The target is the phosphothreonine lyase OspF from Shigella flexneri.

Target sequence: MPIKKPCLKLNLDSLNVVRSEIPQMLSANERLKNNFNILYNQIRQYPAYYFKVASNVPTYSDICQSFSVMYQGFQIVNHSGDVFIHACRENPQSKGDFVGDKFHISIAREQVPLAFQILSGLLFSEDSPIDKWKITDMNRVSQQSRVGIGAQFTLYVKSDQECSQYSALLLHKIRQFIMCLESNLLRSKIAPGEYPASDVRPEDWKYVSYRNELRSDRDGSERQEQMLREEPFYRLMIE

Starting minibinder: SKEERIMARKRRVRQEGETKLFEIYDRVQAIRAEGGEDVQAKLEKEADELEALKNKVIAELNNDD

Co-folded model of the target and the binder:
């Protein structure tokens, strides 16, 4: 049975956002050889990230009660002005700009505190590539709130290169981190929530979804879905 | 014909090699998603398996009987 393979186009040797396109004119043997080389380079030339889970992390109740406190290098701020608890790393790993790329995590409403407990070791990890995130305070939202039934976590991604670009190393680290988040939720049998109409996701992701905040609207549309699926950042995350 | 049999065999070798390549790819993704302390050792084992697969497939594709 012939197999169509979308996922071996990443070129990890570049300092910028990388898209490797194998010319369609290559013979079948040459395409297979290129695919071997791409996977080999992915394994051998770039680090295998181990995200050491943080110990002594707060509970969901702790962060709901926090006005402004430090946990594991993150400042947790819970202002009465919105429905979110905000987390910012004191010493950010990325010095670049927010260029709109972000992830949401959507959890069944009743399991949001449990999901936080499952994910907190990774979210507070010194190895996490995410310097800024937020989570819905479930005590502040109505039963039907969009950020109560889904999109309870928001993970903000910042560039790490000049001209608001992403290095290949950062992109690879973010991709692996997202895979770890998905794996931990799936292993714990957490039920997914309703991901927002504004977002896209591949069929392999059960909880995480993506949009670019600067080039999209909260309401979503079929046109927006098509445009988001063509975002270079998104294509590199799912390839 | 002999030429047709060789071409059919090489097509099968290519298809089987591609299938196994993507099985390794899937295991690599699973290993990275798990993350554990042994992630590097597991990936090195997969890289060794990948190189062995590549060498076998290339040798069989170059074999004209």
């Amino acid at each position: 049975m012939p197999i169509k393979k979308p996922c071996l186009k990443l070129n990890l040797d570049s300092l910028n956002v990388v898209r490797s396109e194998i010319p369609q004119m290559l013979s079948a043997n040459e395409r297979l050889k290129n695919n071997f080389n791409i996977l080999y380079n992915q394994i051998r030339q770039y680090p295998a990230y181990y995200f050491k889970v943080a110990s002594n992390v707060p509970t969901y109740s702790d962060i709901c009660q926090s006005f402004s406190v430090m946990y594991q290098g993150f400042q947790i701020v819970n202002h009465s002005g919105d429905v979110f608890i905000h987390a910012c790393r004191e010493n950010p790993q990325s010095k670049g700009d927010f260029v709109g790329d972000k992830f949401h995590i959507s959890i069944a409403r009743e399991q949001v505190p449990l999901a936080f407990q499952i994910l907190s070791g990774l979210l507070f990890s010194e190895d996490s590539p995410i310097d800024k995130w937020k989570i819905t305070d479930m005590n502040r939202v109505s039963q039907q709130s969009r950020v109560g039934i889904g999109a309870q976590f928001t993970l903000y991604v910042k560039s790490d290169q000049e001209c608001s670009q992403y290095s290949a190393l950062l992109l690879h680290k973010i991709r692996q981190f997202i895979m770890c988040l998905e794996s931990n939720l799936l292993r714990s049998k957490i039920a997914p929530g309703e991901y927002p109409a504004s977002d896209v996701r591949p069929e392999d992701w059960k909880y995480v979804s993506y949009r670019n905040e600067l080039r999209s609207d909260r309401d979503g549309s079929e046109r927006q879905e098509q445009m988001l699926r063509e975002e270079p950042f998104y294509r590199l995350m799912i390839e | 014909s002999k030429e047709e049999r060789i071409m059919a065999r090489k097509r099968r070798v290519r298809q089987e090699g591609e299938t196994k390549l993507f099985e390794i790819y899937d295991r690599v993704q699973a290993i990275r998603a798990e993350g554990g302390e042994d992630v590097q050792a597991k990936l090195e084992k997969e890289a060794d398996e990948l190189e062995a697969l590549k060498n076998k497939v290339i040798a069989e594709l170059n074999n004209d009987d």

Every structure and every change in binding described here is a computer prediction, not a measurement.

What does D48Y/E51Y do to the binder's second helix?

Prediction: The variant is expected to be a far weaker binder than the starting design. Binder Asp48 originally forms a salt bridge with target Arg44, while Glu51 only grazes target Tyr40. With two tyrosines, the binder cannot be placed reliably. Lost charge pairing or added bulk could be responsible, and neither replacement is kept.

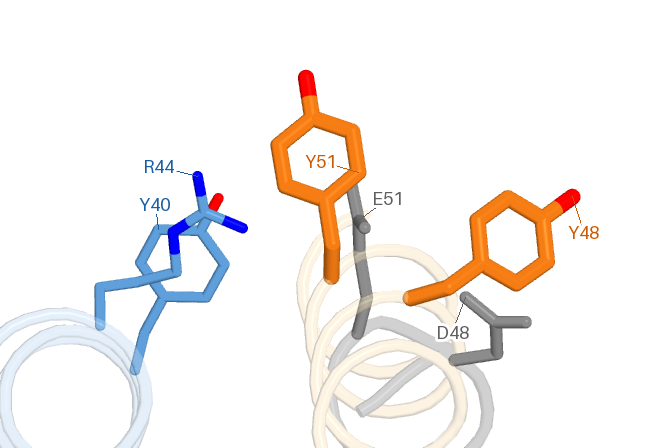
D48Y/E51Y beside target Tyr40 and Arg44, with old side chains in gray, new ones in orange and target residues in blue. These views use one predicted model apiece and draw its polar contacts as dashes; the text counts only contacts that most of the models share.

What about an aromatic ring on each helix, with L21Y/V57F?

Prediction: Binding is expected to stay about the same, so the starting design stands. Tyr21 keeps the leucine's contacts with target Asn35, Phe36 and Leu39 and adds Leu10, while Phe57 remains as peripheral as the valine. Losses elsewhere, including binder Arg14's hydrogen bond to target Asn29, may cancel the extra packing.

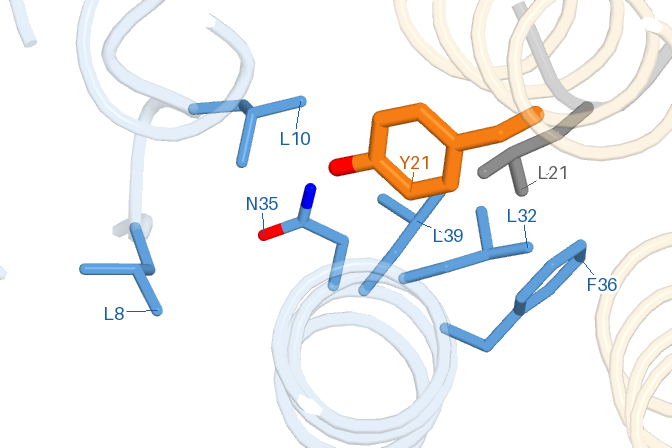
L21Y with target Leu8, Leu10, Leu32, Asn35, Phe36 and Leu39.

How does the interface respond to A47E?

Prediction: A far weaker binder is expected. The binder's small Ala47 rests against target Ile43, and with glutamate there is no dependable bound structure. A long, charged side chain probably fits poorly against this hydrophobic surface, where it would have to shed water. Alanine stays.

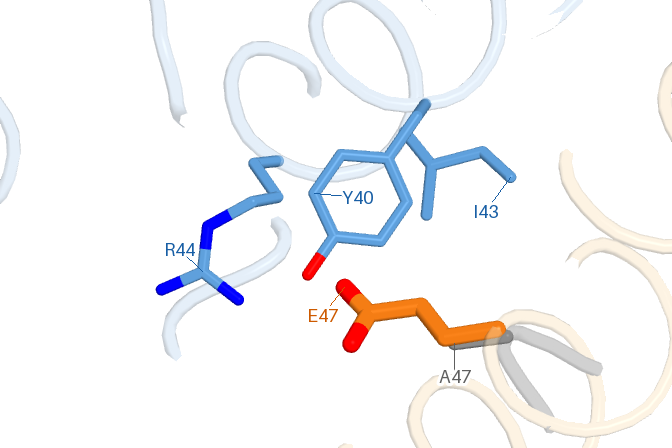
A47E with target Tyr40, Ile43 and Arg44, the earlier binder superimposed on the variant.

What happens when two glycines give way, in G17A/G36D?

Prediction: This variant is expected to be a stronger binder, and it becomes the best design so far. Gly17 hardly reaches target Phe36, whereas Ala17 sits against target Leu32. In the binder's loop, Asp36 only brushes target Tyr50, as glycine did. Alanine's methyl group and preference for helices offer a plausible explanation, but the two replacements are not tested separately.

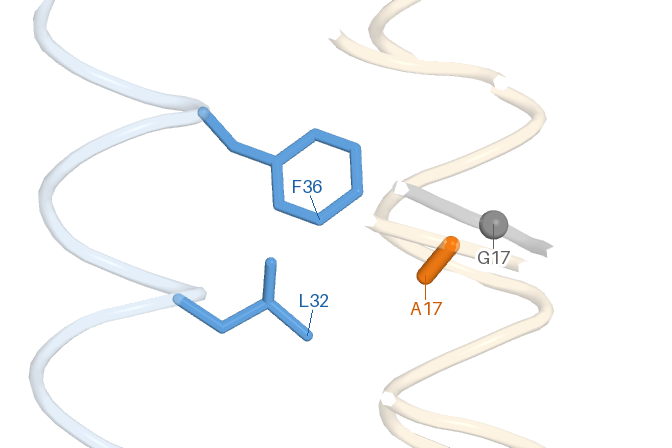
G17A beside target Leu32 and Phe36.

Building on that design, what does R11I/Y25L/E34A do?

Prediction: It is expected to be a weaker binder and is set aside. Leu25 retains the tyrosine's contact with target Leu39 and adds Leu10. Binder position 11 has no consistent partner before or after, and position 34 stays marginal. Farther away, binder Gln40 loses its hydrogen bond to the backbone of target Ala48, which may contribute.

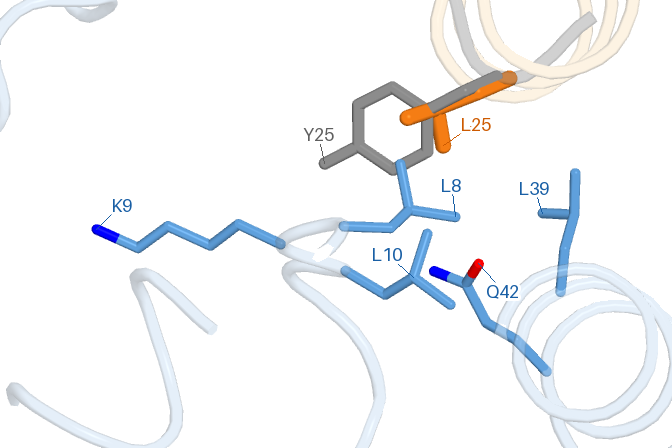
Y25L with target Leu8, Lys9, Leu10, Leu39 and Gln42.

And E34A on its own?

Prediction: No real change in binding is expected, and the replacement is not kept. Glu34 just skims target Arg187, and Ala34 likewise skims Ser183 and Arg187. This suggests that the previous variant's decline involves R11I, Y25L or the combination.

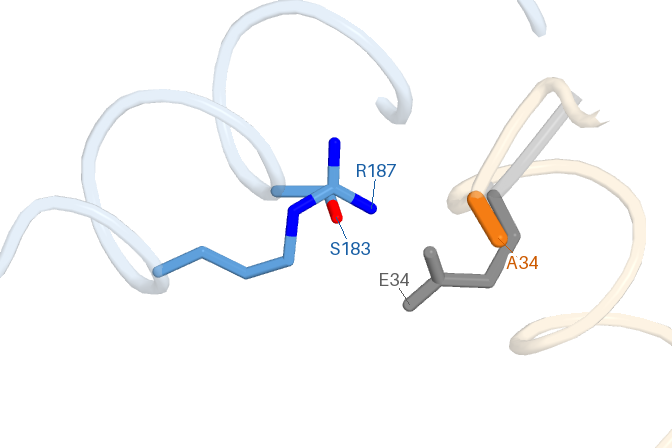
E34A near target Ser183 and Arg187.

What if a lysine comes with it, in Y25K/E34A?

Prediction: The pair is expected to make a far weaker binder and is dropped. The binder docks differently, with Ala34 lacking a stable partner. Where Tyr25 lay against target Leu39, Lys25 meets target Phe36 and Tyr40, hydrogen bonding to the latter. It also approaches target Arg235, where the two positive charges may repel.

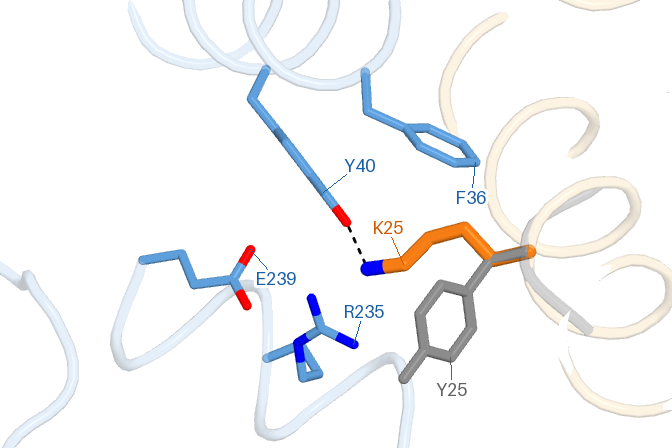
Y25K with target Phe36, Tyr40, Arg235 and Glu239, the earlier binder superimposed on the variant.

How does a neutral amide fare, with E34N?

Prediction: The variant is expected to bind about as well as the best design so far. Asn34 turns the glutamate's glancing contact with target Arg187 into a hydrogen bond. A bond at the interface's edge competes with water, which may explain the lack of benefit. Glu34 remains.

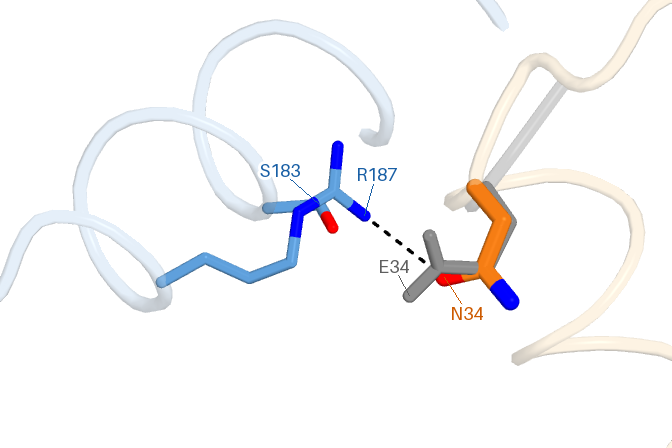
E34N near target Ser183 and Arg187.

What comes of F22Y/Y25L/E37D?

Prediction: A weaker binder is expected, so none of these carries forward. Phe22 touches target Leu10 and Leu12, but Tyr22 keeps only Leu12. Leu25 again adds target Leu10 to Leu39, and Asp37 preserves the contact with target Tyr50. Both variants containing Y25L lose the bond from binder Gln40 to target Ala48, a suggestive pattern, although neither isolates the leucine.

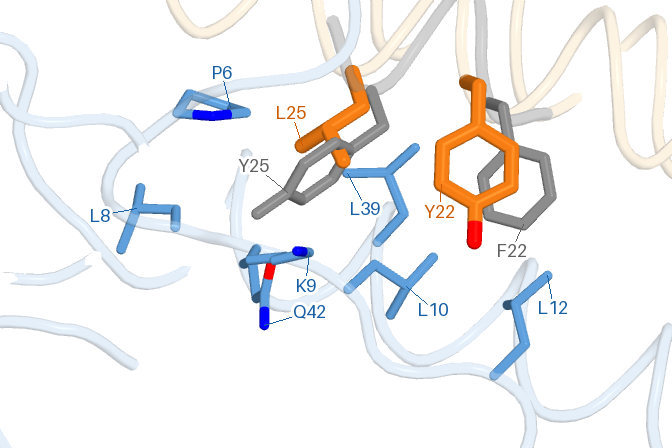
F22Y/Y25L with target Pro6, Leu8, Lys9, Leu10, Leu12, Leu39 and Gln42.

What is the effect of E44Y on the second helix?

Prediction: The result is expected to be a stronger binder and becomes the best design so far. Glu44 scarcely meets target Arg44, while Tyr44 lies against it. An aromatic ring offers a broad surface for arginine's long chain and flat charged group, and that packing appears more useful here than a loosely placed opposite charge.

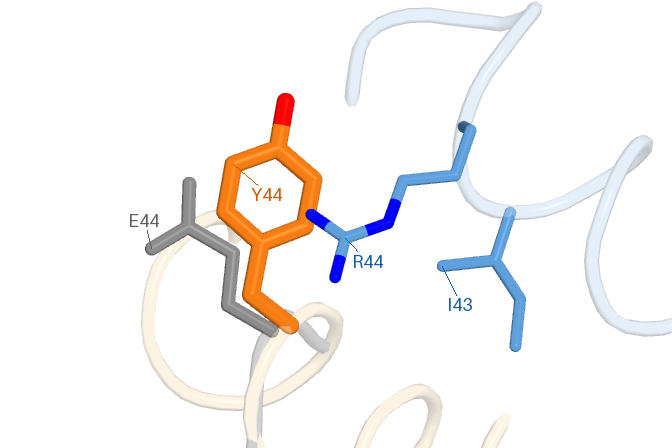
E44Y beside target Ile43 and Arg44.

With Tyr44 in place, what does R32Y/E34A/V39A bring?

Prediction: Binding is expected to be roughly unchanged, and the variant is not adopted. Tyr32 keeps the arginine's packing and backbone hydrogen bond with target Gln176. It also contacts target Ala48, His172 and Met179 and hydrogen bonds to the backbone of Tyr46. Ala39 touches target Ala48, as valine did. Losses elsewhere, including binder Asp48's salt bridge to target Arg44, may offset the gains.

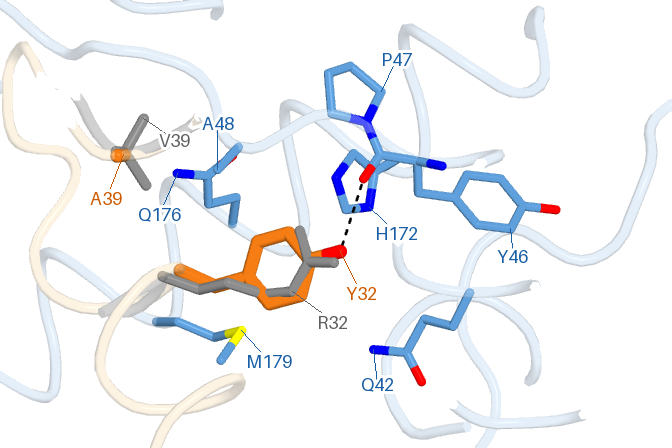
R32Y/V39A with target Gln42, Tyr46, Pro47, Ala48, His172, Gln176 and Met179.

What about a ring near the end of the first helix, with E34Y?

Prediction: This is expected to be a far weaker binder, so Glu34 is retained. The glutamate only brushes target Ser183 and Arg187, yet the tyrosine variant has no reliable placement. Since alanine and asparagine are tolerated in earlier variants, bulk may be the problem, though the contacts do not show why.

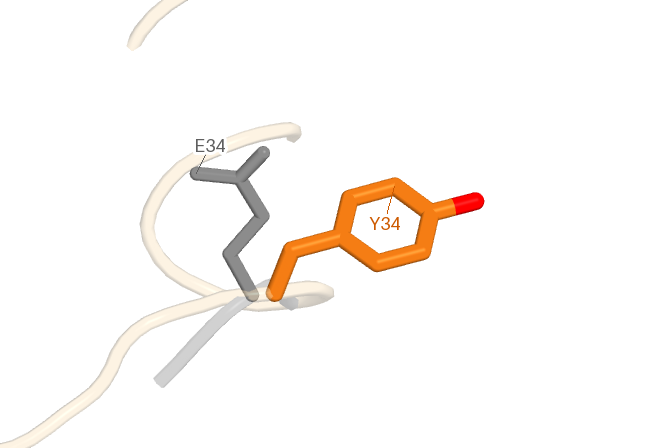
E34Y, the earlier binder superimposed on the variant, with no target residue near enough to draw.

How do the added glutamates of Q29E/Q40E/Y44E play out?

Prediction: They are expected to produce a far weaker binder and are discarded. Binder Gln29, Gln40 and Tyr44 previously engaged target Met179, Ala48 and Arg44, respectively. Now the binder sits differently, with Glu29 and Glu40 making little contact and Glu44 meeting target Ala28 and forming a salt bridge with Arg31. That new pairing apparently cannot make up for the original arrangement.

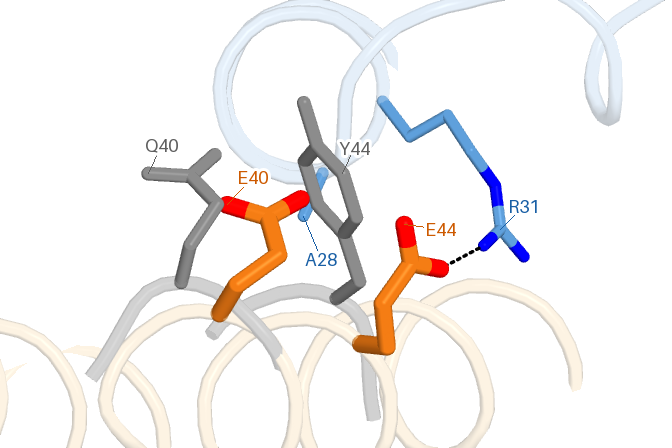
Q40E/Y44E with target Ala28 and Arg31, the earlier binder superimposed on the variant.

What does Y25K/R32Y do to the first helix?

Prediction: A far weaker binder is expected, and the pair is not kept. The binder shifts so that position 25 leaves target Leu8 and Leu39 for Phe36 and Ala168. Position 32 leaves target Gln176 for Leu10, Leu12, Leu15 and a hydrogen bond to Asn29. A tyrosine here evidently does not guarantee the fit around target Gln176.

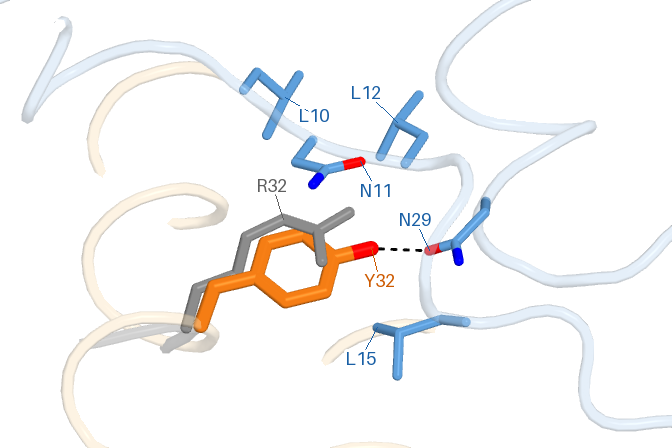
R32Y with target Leu10, Asn11, Leu12, Leu15 and Asn29, the earlier binder superimposed on the variant.

And with glutamine at that position, in Y25K/R32Q?

Prediction: This too is expected to be a far weaker binder than the best design so far, which stands. The binder is again displaced, with Lys25 against target Phe36 and Ala168, and Gln32 bonding to target Asn29, away from Gln176. The shared lysine is a suspect, but both variants also remove binder Arg32.

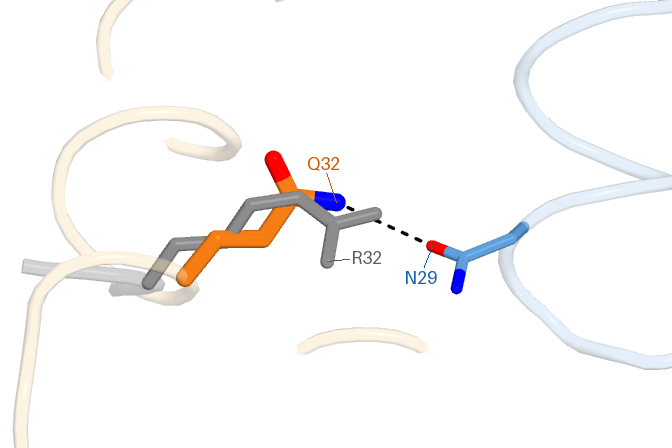
R32Q with target Asn29, the earlier binder superimposed on the variant.

What does Y25K do alone?

Prediction: It is expected to give a weaker binder, though the drop is smaller than with either pair. Tyr25 contacts target Leu8 and Leu39, while Lys25 holds only Leu39. A flexible, charged chain probably covers these leucines less well than a ring. The single replacement is not adopted.

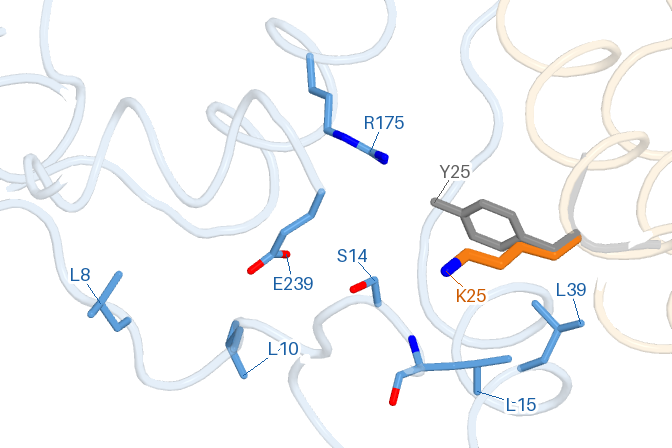
Y25K with target Leu8, Leu10, Ser14, Leu15, Leu39, Arg175 and Glu239.

How does the combination Y25K/R32Y/V39A fare?

Prediction: It is expected to be a slightly stronger binder and becomes the best design so far. Position 25 trades target Leu8 and Leu39 for Leu15. Tyr32 keeps the hold on target Gln176 and adds Ala48, His172, Met179 and a hydrogen bond to the backbone of Tyr46. Ala39 stays against target Ala48, and binder Gly35 gains a backbone-to-backbone hydrogen bond with target Phe51, although binder Asp48 loses its salt bridge.

Only V39A separates this variant from Y25K/R32Y, so it makes a large predicted difference in this setting. Perhaps the smaller side chain leaves room for Tyr32, since both meet target Ala48.

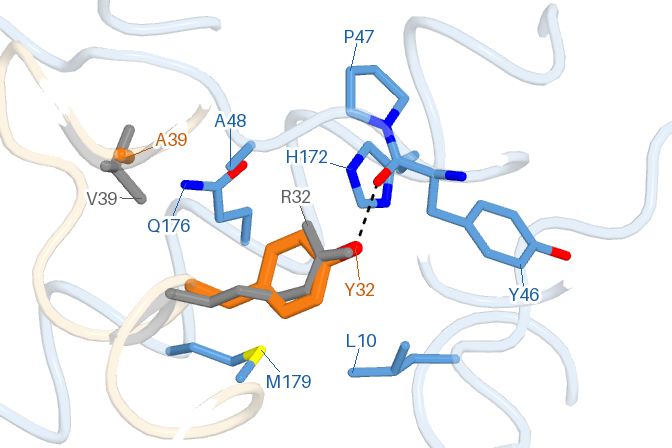
R32Y/V39A with target Leu10, Tyr46, Pro47, Ala48, His172, Gln176 and Met179.

What follows from turning an amide into an acid, with Q40E?

Prediction: The variant is expected to be a weaker binder, so Gln40 stays. Both residues touch target Pro47 and hydrogen bond to the backbone of Ala48, so the local contacts do not explain the difference. A charge may be costly so near the target's backbone, and binder Gly35 also loses its bond to target Phe51.

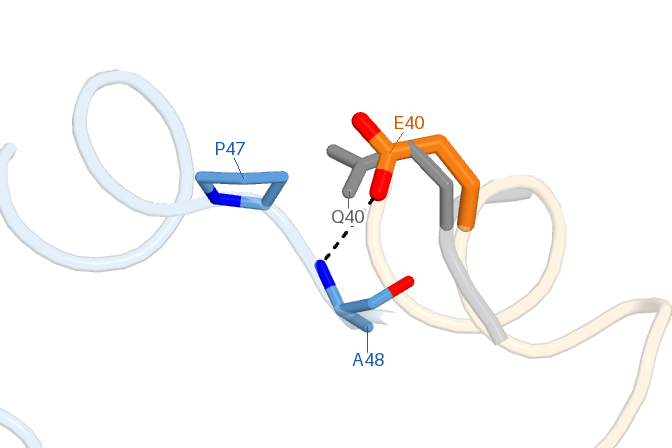
Q40E beside target Pro47 and Ala48.

What happens with Y32L/Q40E?

Prediction: A far weaker binder is expected, and neither replacement is kept. The contacts of binder Tyr32 and Gln40 around target Ala48 give way to an uncertain placement. The drop exceeds that of Q40E alone, suggesting that leucine cannot stand in here for tyrosine's broad ring and hydrogen-bonding hydroxyl.

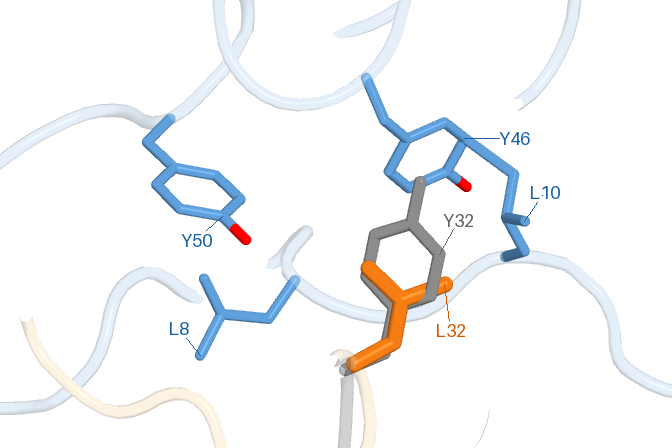
Y32L with target Leu8, Leu10, Tyr46 and Tyr50, the earlier binder superimposed on the variant.

The best design overall carries G17A/Y25K/R32Y/G36D/V39A/E44Y. It is expected to be a far stronger binder than the starting design, and its interface is modelled with confidence.

Final sequence: SKEERIMARKRRVRQEAETKLFEIKDRVQAIYAEGDEDAQAKLYKEADELEALKNKVIAELNNDD

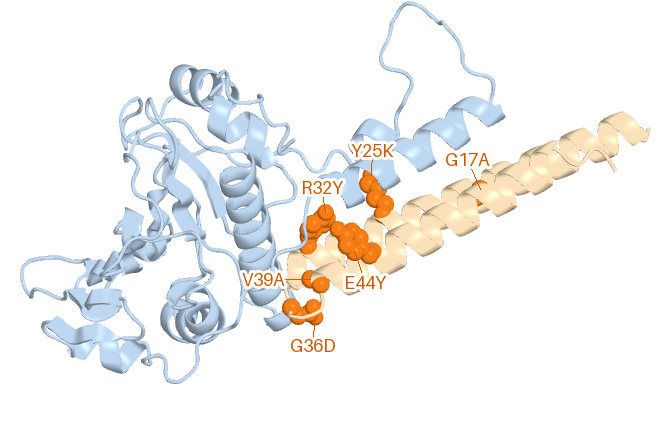
The final complex, with the target in pale blue, the binder in pale orange and side chains that differ from the start as orange spheres.

The predictions favor a binder that covers OspF's hydrophobic helical surface with nonpolar side chains. Binder Leu21, Leu50 and Leu53 gather around target Phe36, while binder Val28 and Leu43 meet target Ile43. Alanine suits binder positions 17 and 47, although Ala17's benefit is seen only together with Asp36. At position 44, tyrosine is preferred to glutamate against target Arg44.

Near the target's loop from Tyr46 to Phe51, the predictions favor close packing and hydrogen bonds to the backbone. On the binder, that means a neutral Gln40 and a Tyr32 paired with the small Ala39. Lys25 is accommodated only alongside that pair. Choices to avoid are glutamate at binder positions 40 and 47, tyrosine at 34, and tyrosines at 48 and 51 together.